# Substitutions in a minibinder against arsenate reductase

The target was arsenate reductase from Pseudomonadota.

Target sequence: MITMFGIKNCDTIKKARKWLEVEGIEYQFHDYKKDGLSAEMLDSWVKDLGWEALVNKRGTTWRKLPDEVKESIDQASAIQIMIDNTSIIKRPLLIDGGERKLLGFKAEDYQNFINS

Starting binder sequence: NELEDILSLTPEEFQDAVDDKIEFMVDVLKEGGISKKQQREMIATADLLIKALNRKAGNDKEIKRYYRYTRKARRALAKGDFAAALAYFKKLR

Every structure and binding effect described here was predicted by computation, not measured.

## p.Phe24Ile

Binder Phe24, in helix 2, rested against target Thr12 and Lys15. The predicted effect of isoleucine was positive, and the variant became the current lead. Ile24 lay against target Asp11 and Lys15. Elsewhere, binder Glu12 gained bonds to target Lys33 and Ser87, while binder Asp16 and Asp20 lost their salt bridges to target Arg91. The smaller side chain may have let the helix settle differently.

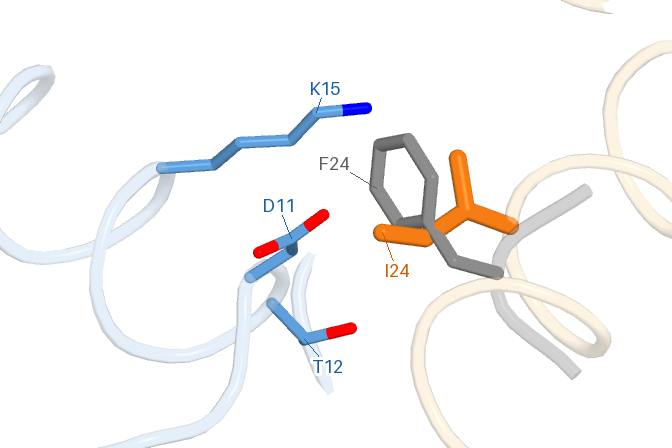
p.Phe24Ile, with the old side chain in gray, the new one in orange, and target Asp11, Thr12 and Lys15 in blue. The close-ups each come from a single predicted structure, whose polar contacts are dashed; the description keeps to bonds found in a majority of the models.

## p.Arg93Lys

The binder's last residue, Arg93, lay against target Arg58 although both were positively charged. With lysine there, the variant came out behind in the prediction. Lys93 kept both the contact and the unfavorable charge pairing, so the contacts did not explain the decline.

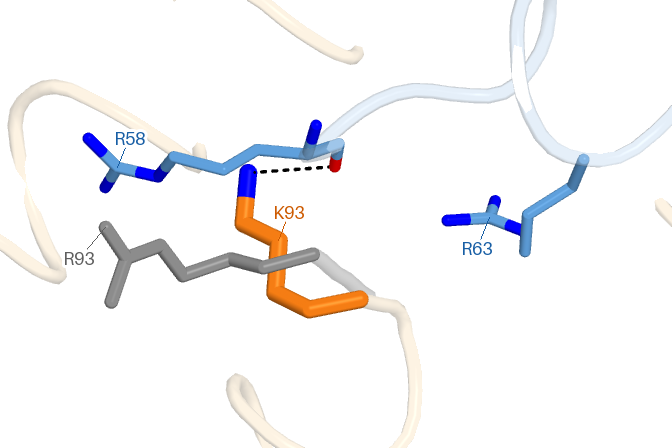
p.Arg93Lys with target Arg58 and Arg63.

## p.Asp19Ser

Binder Asp19, in helix 2, hydrogen-bonded to the backbone and side chain of target Thr60. Serine was predicted to be very harmful. The complex could not be modelled with confidence. A short hydroxyl side chain probably could not replace a carboxylate that engaged backbone and side chain together.

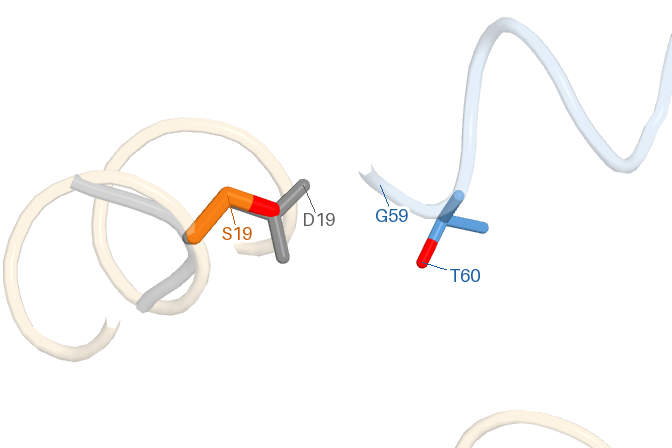
p.Asp19Ser with target Gly59 and Thr60.

## p.Glu12Asp + p.Glu13Asp + p.Glu31Asn

In binder helix 2, Glu12 formed a salt bridge with target Lys33 and a hydrogen bond with target Ser87, Glu13 grazed target Asn9, and Glu31 had no lasting contact. The combined variant was expected to be a weaker binder than the current lead. Binder Asp12 scarcely reached target Lys33, binder Asp13 took over the salt bridge, and binder Asn31 remained unengaged. Shortening residue 12 was a plausible cause, but no variant isolated it.

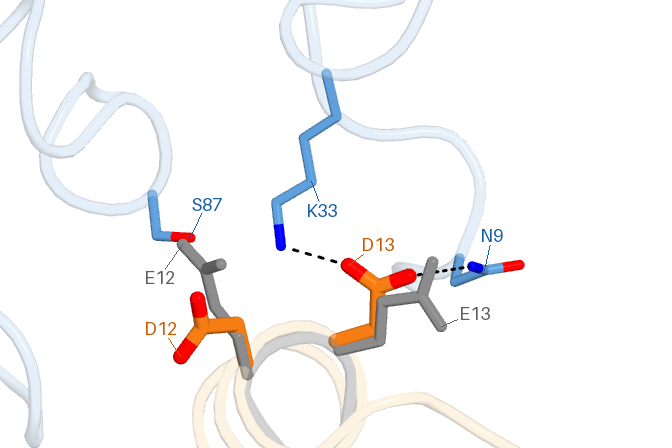
p.Glu12Asp and p.Glu13Asp with target Asn9, Lys33 and Ser87.

## p.Asp20Tyr

Binder Asp20, in helix 2, sat against target Cys10, Asp11 and Thr12, hydrogen-bonding to the backbone of the latter pair and to the threonine hydroxyl. Tyrosine had a strongly negative predicted effect. No reliable binding arrangement emerged. Backbone amides at the start of a helix suit a small anion, and a bulky ring probably did not fit this site.

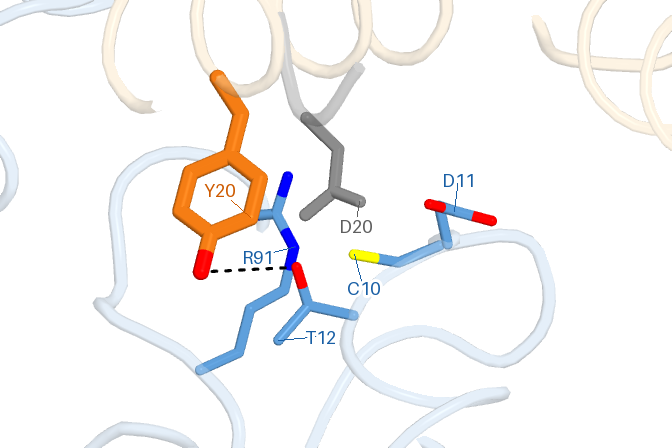
p.Asp20Tyr with target Cys10, Asp11, Thr12 and Arg91.

## p.Leu9Tyr

Leu9, in a binder loop, leaned on target Asn9. The tyrosine variant came out ahead in the prediction and became the current lead. Tyr9 kept the same partner, while binder Glu23 gained a salt bridge with target Arg58 and binder Glu2 came near the similarly charged target Asp11. A flat ring may have covered the asparagine amide better than leucine did.

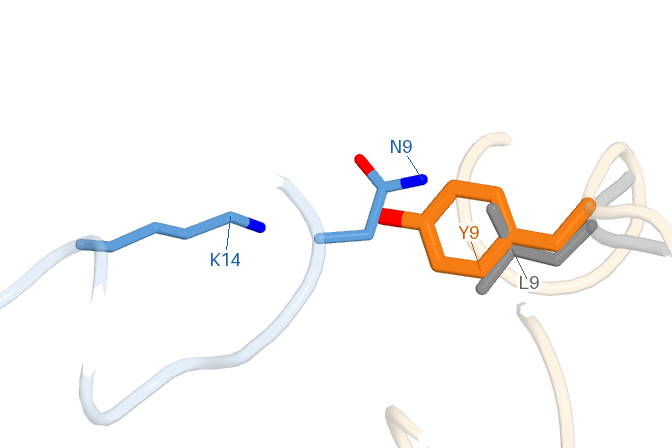
p.Leu9Tyr with target Asn9 and Lys14.

## p.Asp19Gly

This substitution removed the side chain through which binder Asp19 hydrogen-bonded to target Thr60. The variant was expected to be a much weaker binder. Its placement on the target was uncertain. As with serine, loss of the carboxylate was the likely cause, and glycine may also have loosened the helix.

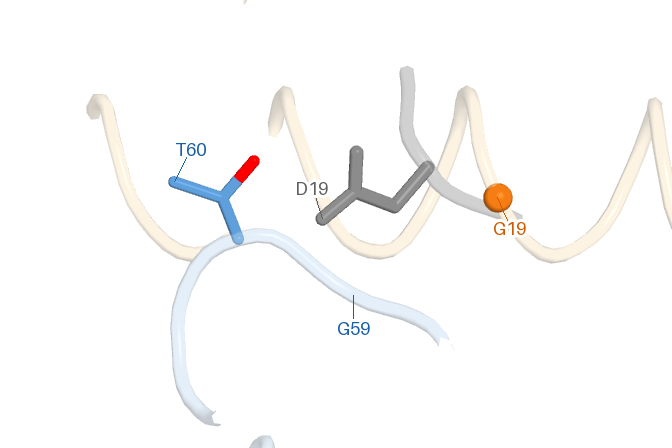
p.Asp19Gly with target Gly59 and Thr60.

## p.Tyr9Glu

Glutamate replaced binder Tyr9, which had rested on target Asn9. The prediction put this variant far behind the current lead. There was no trustworthy model of its contacts. A flexible, charged side chain presumably offered a poor substitute for the packing surface of tyrosine or leucine.

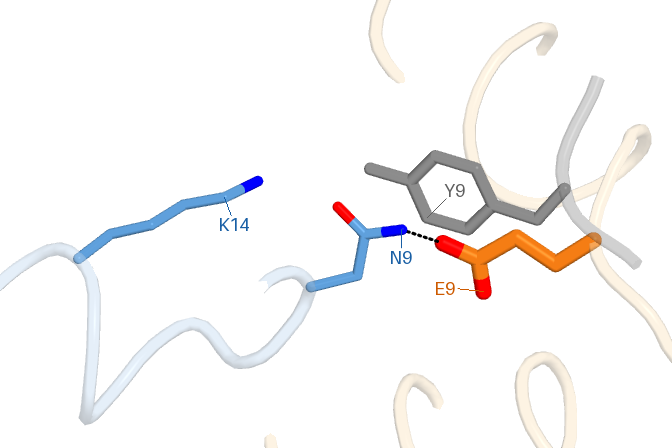
p.Tyr9Glu with target Asn9 and Lys14.

## p.Glu12Asn + p.Asp20Arg + p.Leu92Gln

Binder Glu12 engaged target Lys33 and Ser87, and binder Asp20 met the target stretch from Cys10 to Thr12. In binder helix 5, the Leu92 backbone hydrogen-bonded to target Arg63. Together, the substitutions were predicted to be very harmful. The binder could not be placed confidently. Arginine at position 20, long and positive near target Arg91, was a reasonable suspect, although the effects could not be separated.

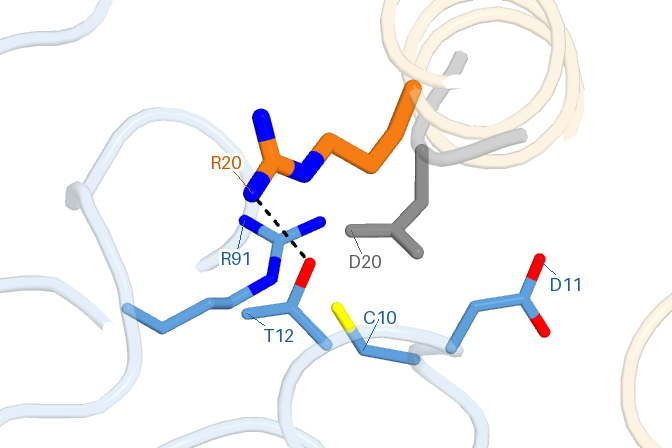
p.Asp20Arg with target Cys10, Asp11, Thr12 and Arg91.

## p.Leu92Asp

Binder Leu92, whose backbone bonded to target Arg63, was changed alone to aspartate. The predicted effect was positive, making this variant the current lead. Asp92 only brushed target Arg63. Binder Gln15 moved its hydrogen bonding from target Thr60 to Thr61 and Lys64, and binder Arg93 no longer sat close to target Arg58. A negative charge near these target arginines may have helped, though no salt bridge formed at position 92.

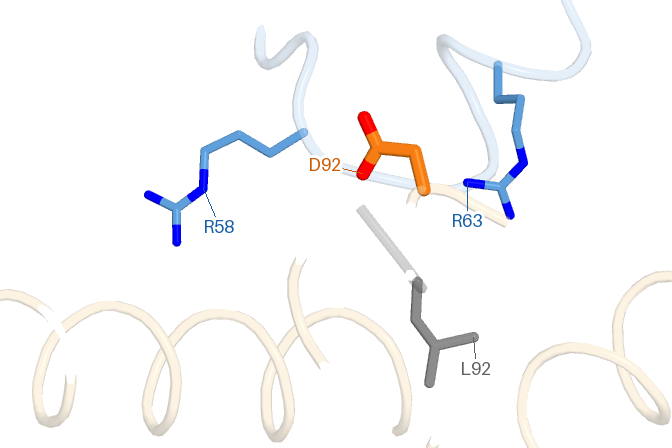
p.Leu92Asp with target Arg58 and Arg63.

## p.Tyr66Gln + p.Asp92Leu + p.Arg93Gln

Binder Tyr66, in helix 4, hydrogen-bonded to target Thr60 and Arg63, while binder Asp92 and Arg93 made only glancing contact with that arginine. This variant, which restored Leu92, was expected to be a stronger binder and became the current lead. Binder Gln66 kept the bond to target Thr60, Leu92 regained its backbone bond to target Arg63, and Gln93 settled against target Arg58. Binder Asp20 and Glu23 also gained contacts with target Arg91. Removing a positive charge beside the target's arginines may have contributed, but no single substitution could be credited.

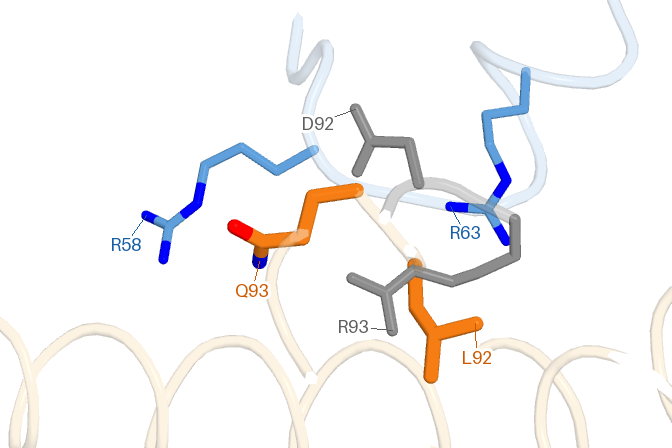
p.Asp92Leu and p.Arg93Gln with target Arg58 and Arg63, the old binder superimposed on the new pose.

## p.Lys21Arg

Binder Lys21, in helix 2, lay against target Asp11 and formed a salt bridge with it. Arginine was predicted to be harmful. Arg21 still touched the aspartate but lost the salt bridge and approached the positive target Lys14. The placement of the charge therefore seemed to matter as well as its sign.

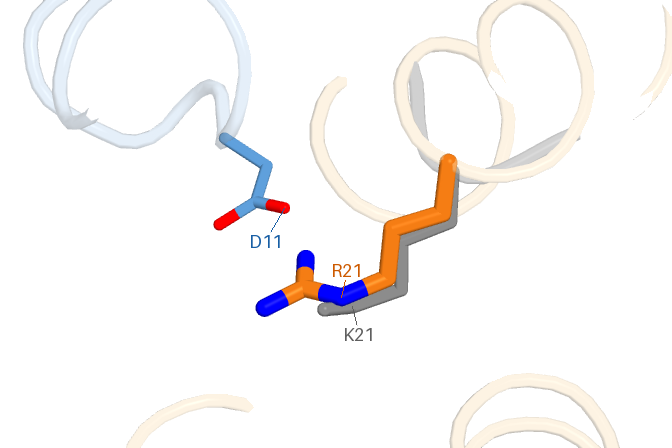
p.Lys21Arg with target Asp11.

## p.Ala17Leu

Binder Ala17, in helix 2, made marginal contact with target Asn9. The leucine variant came out far behind in the prediction. Leu17 added no real packing, and binder Asp20 and Glu23 each lost a contact with target Arg91. The extra bulk may have shifted the helix, although the local contacts did not account for so large a decline.

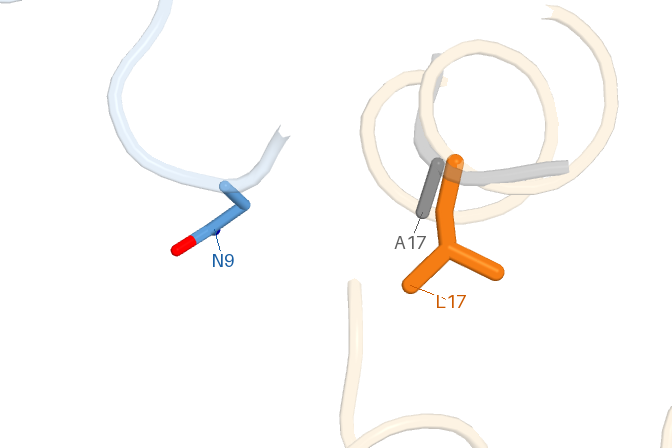
p.Ala17Leu with target Asn9.

## p.Lys21Phe

Phenylalanine replaced binder Lys21, the salt-bridge partner of target Asp11. The predicted effect was strongly negative. The ring touched the aspartate but could not pair with its charge. Binder Asp20 also lost its hold on target Arg91, and binder Glu23 its hydrogen bond to target Asn56. Together with the arginine variant, this suggested that the lysine salt bridge helped seat helix 2.

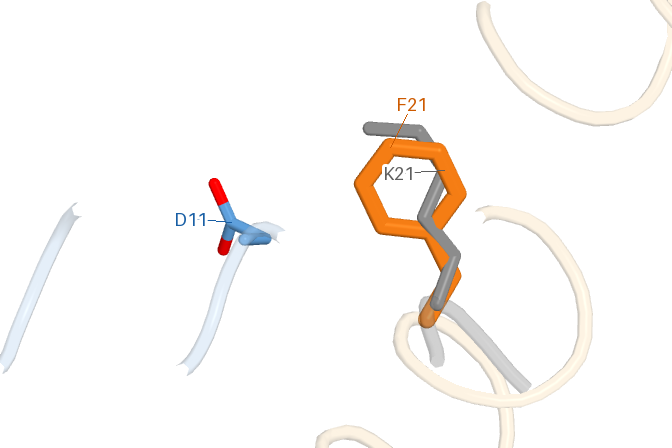
p.Lys21Phe with target Asp11.

## p.Glu62Lys

Binder Glu62, in helix 4, formed a salt bridge with target Arg63 and rested against target Thr60 and Lys64. Reversing its charge was expected to give a much weaker binder. Lys62 still touched the threonine, but lost the salt bridge and sat near the positive target Lys64. Binder Gln15 also lost contact with target Thr60. Repulsion from this basic patch was the likely reason.

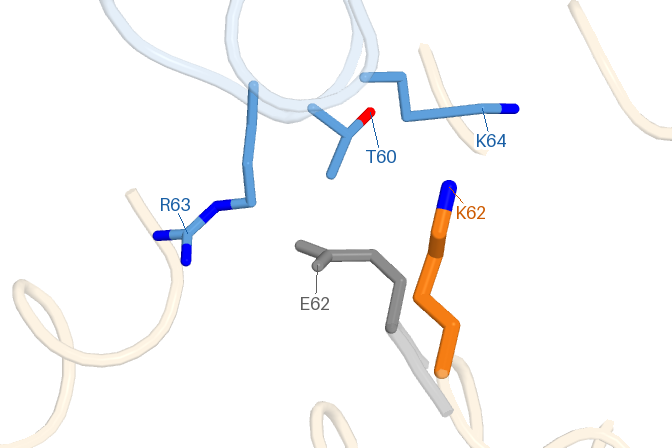
p.Glu62Lys with target Thr60, Arg63 and Lys64.

## p.Tyr9Phe

This substitution removed the hydroxyl from binder Tyr9, which lay against target Asn9. It was predicted to be harmless but offered no clear gain, so the current lead kept tyrosine. Phe9 made the same contact, suggesting that the ring mattered and the hydroxyl was dispensable.

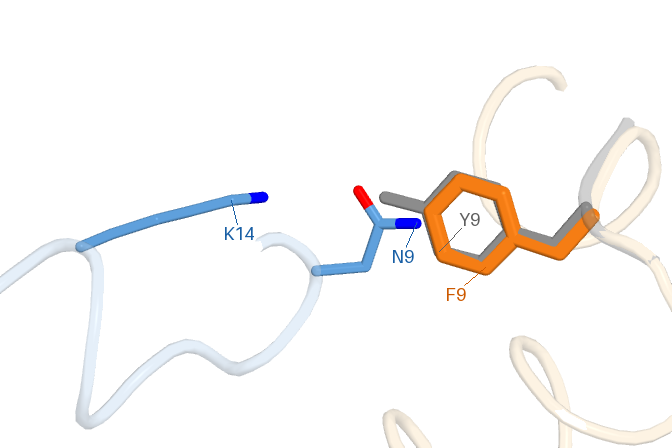
p.Tyr9Phe with target Asn9 and Lys14.

## p.Asp19Thr

In the current lead, binder Asp19 fitted against target Gly59 and Thr60 and hydrogen-bonded to the latter's backbone and hydroxyl. Threonine left the variant far behind in the prediction. Thr19 hardly reached target Thr60, the hydrogen bonds were gone, and binder Gln15 lost its packing there too. Like serine and glycine, threonine apparently lacked the reach and charge this site required.

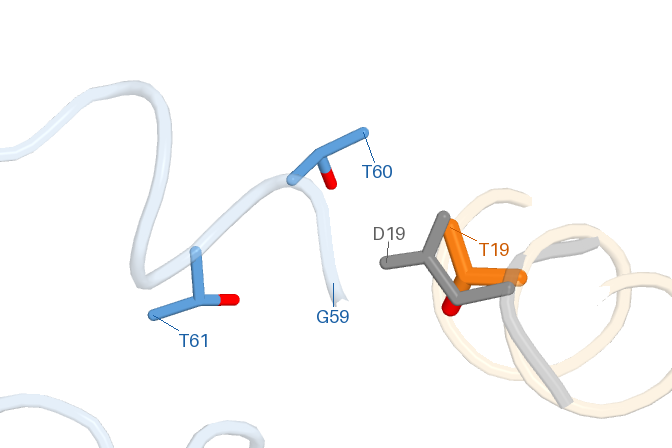
p.Asp19Thr with target Gly59, Thr60 and Thr61.

## p.Asp20Asn

Binder Asp20 touched target Cys10, hydrogen-bonded to target Asp11 and Thr12, and formed a salt bridge with target Arg91. Its neutral counterpart, asparagine, had a negative predicted effect. Asn20 kept the hydrogen bonds and the cysteine contact, but target Arg91 paired with binder Asp16 instead. The charge at position 20 thus seemed useful despite the nearby target Asp11. Retaining the size and hydrogen bonds probably explained why asparagine cost less than tyrosine.

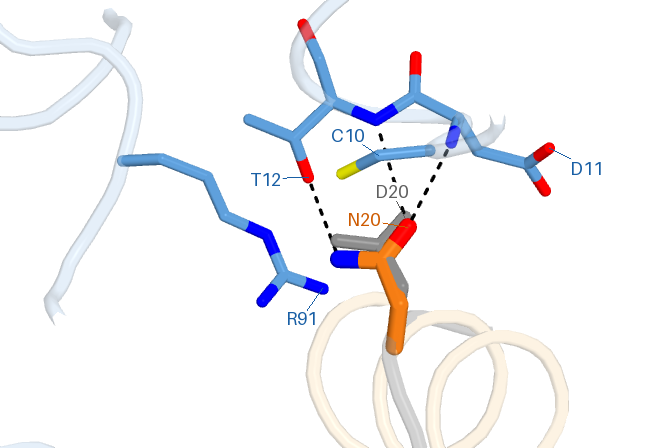
p.Asp20Asn with target Cys10, Asp11, Thr12 and Arg91.

## p.Leu9Tyr + p.Phe24Ile + p.Tyr66Gln + p.Arg93Gln

The best design overall carried these four substitutions, with position 92 back at its original leucine. It came out far ahead of the starting binder in the prediction, and its interface was modelled with confidence.

Final binder sequence: NELEDILSYTPEEFQDAVDDKIEIMVDVLKEGGISKKQQREMIATADLLIKALNRKAGNDKEIKRQYRYTRKARRALAKGDFAAALAYFKKLQ

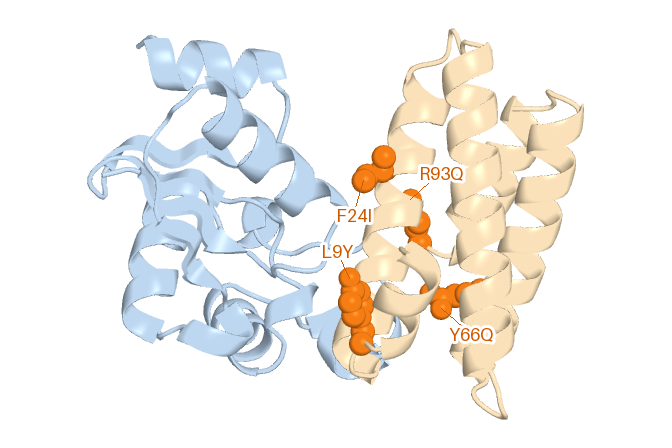
The whole final complex, with the target in pale blue, the binder in pale orange, and side chains that differ from the start as orange spheres.

## What the target wanted from a binder

The predictions favored a largely polar interface carried by binder helix 2. At its center, binder Asp19 bonded to target Thr60, while binder Asp20 bonded to target Asp11 and Thr12 and paired with target Arg91. Aspartate outperformed every replacement tried at either position. Well-placed complementary charges were also favored: binder Lys21 against target Asp11, binder Glu62 against target Arg63 and, less certainly, binder Glu12 against target Lys33.

Around these contacts, the predictions preferred an aromatic ring at binder position 9, isoleucine over phenylalanine at 24, and alanine over leucine at 17. Glutamines at 66 and 93 were supported only as part of a combination. The changes to avoid were removing the carboxylate at 19 or 20, adding bulk at 17 or 20, placing an acid at 9, replacing the lysine at 21 even with arginine, and pointing a positive charge at target Arg63 and Lys64.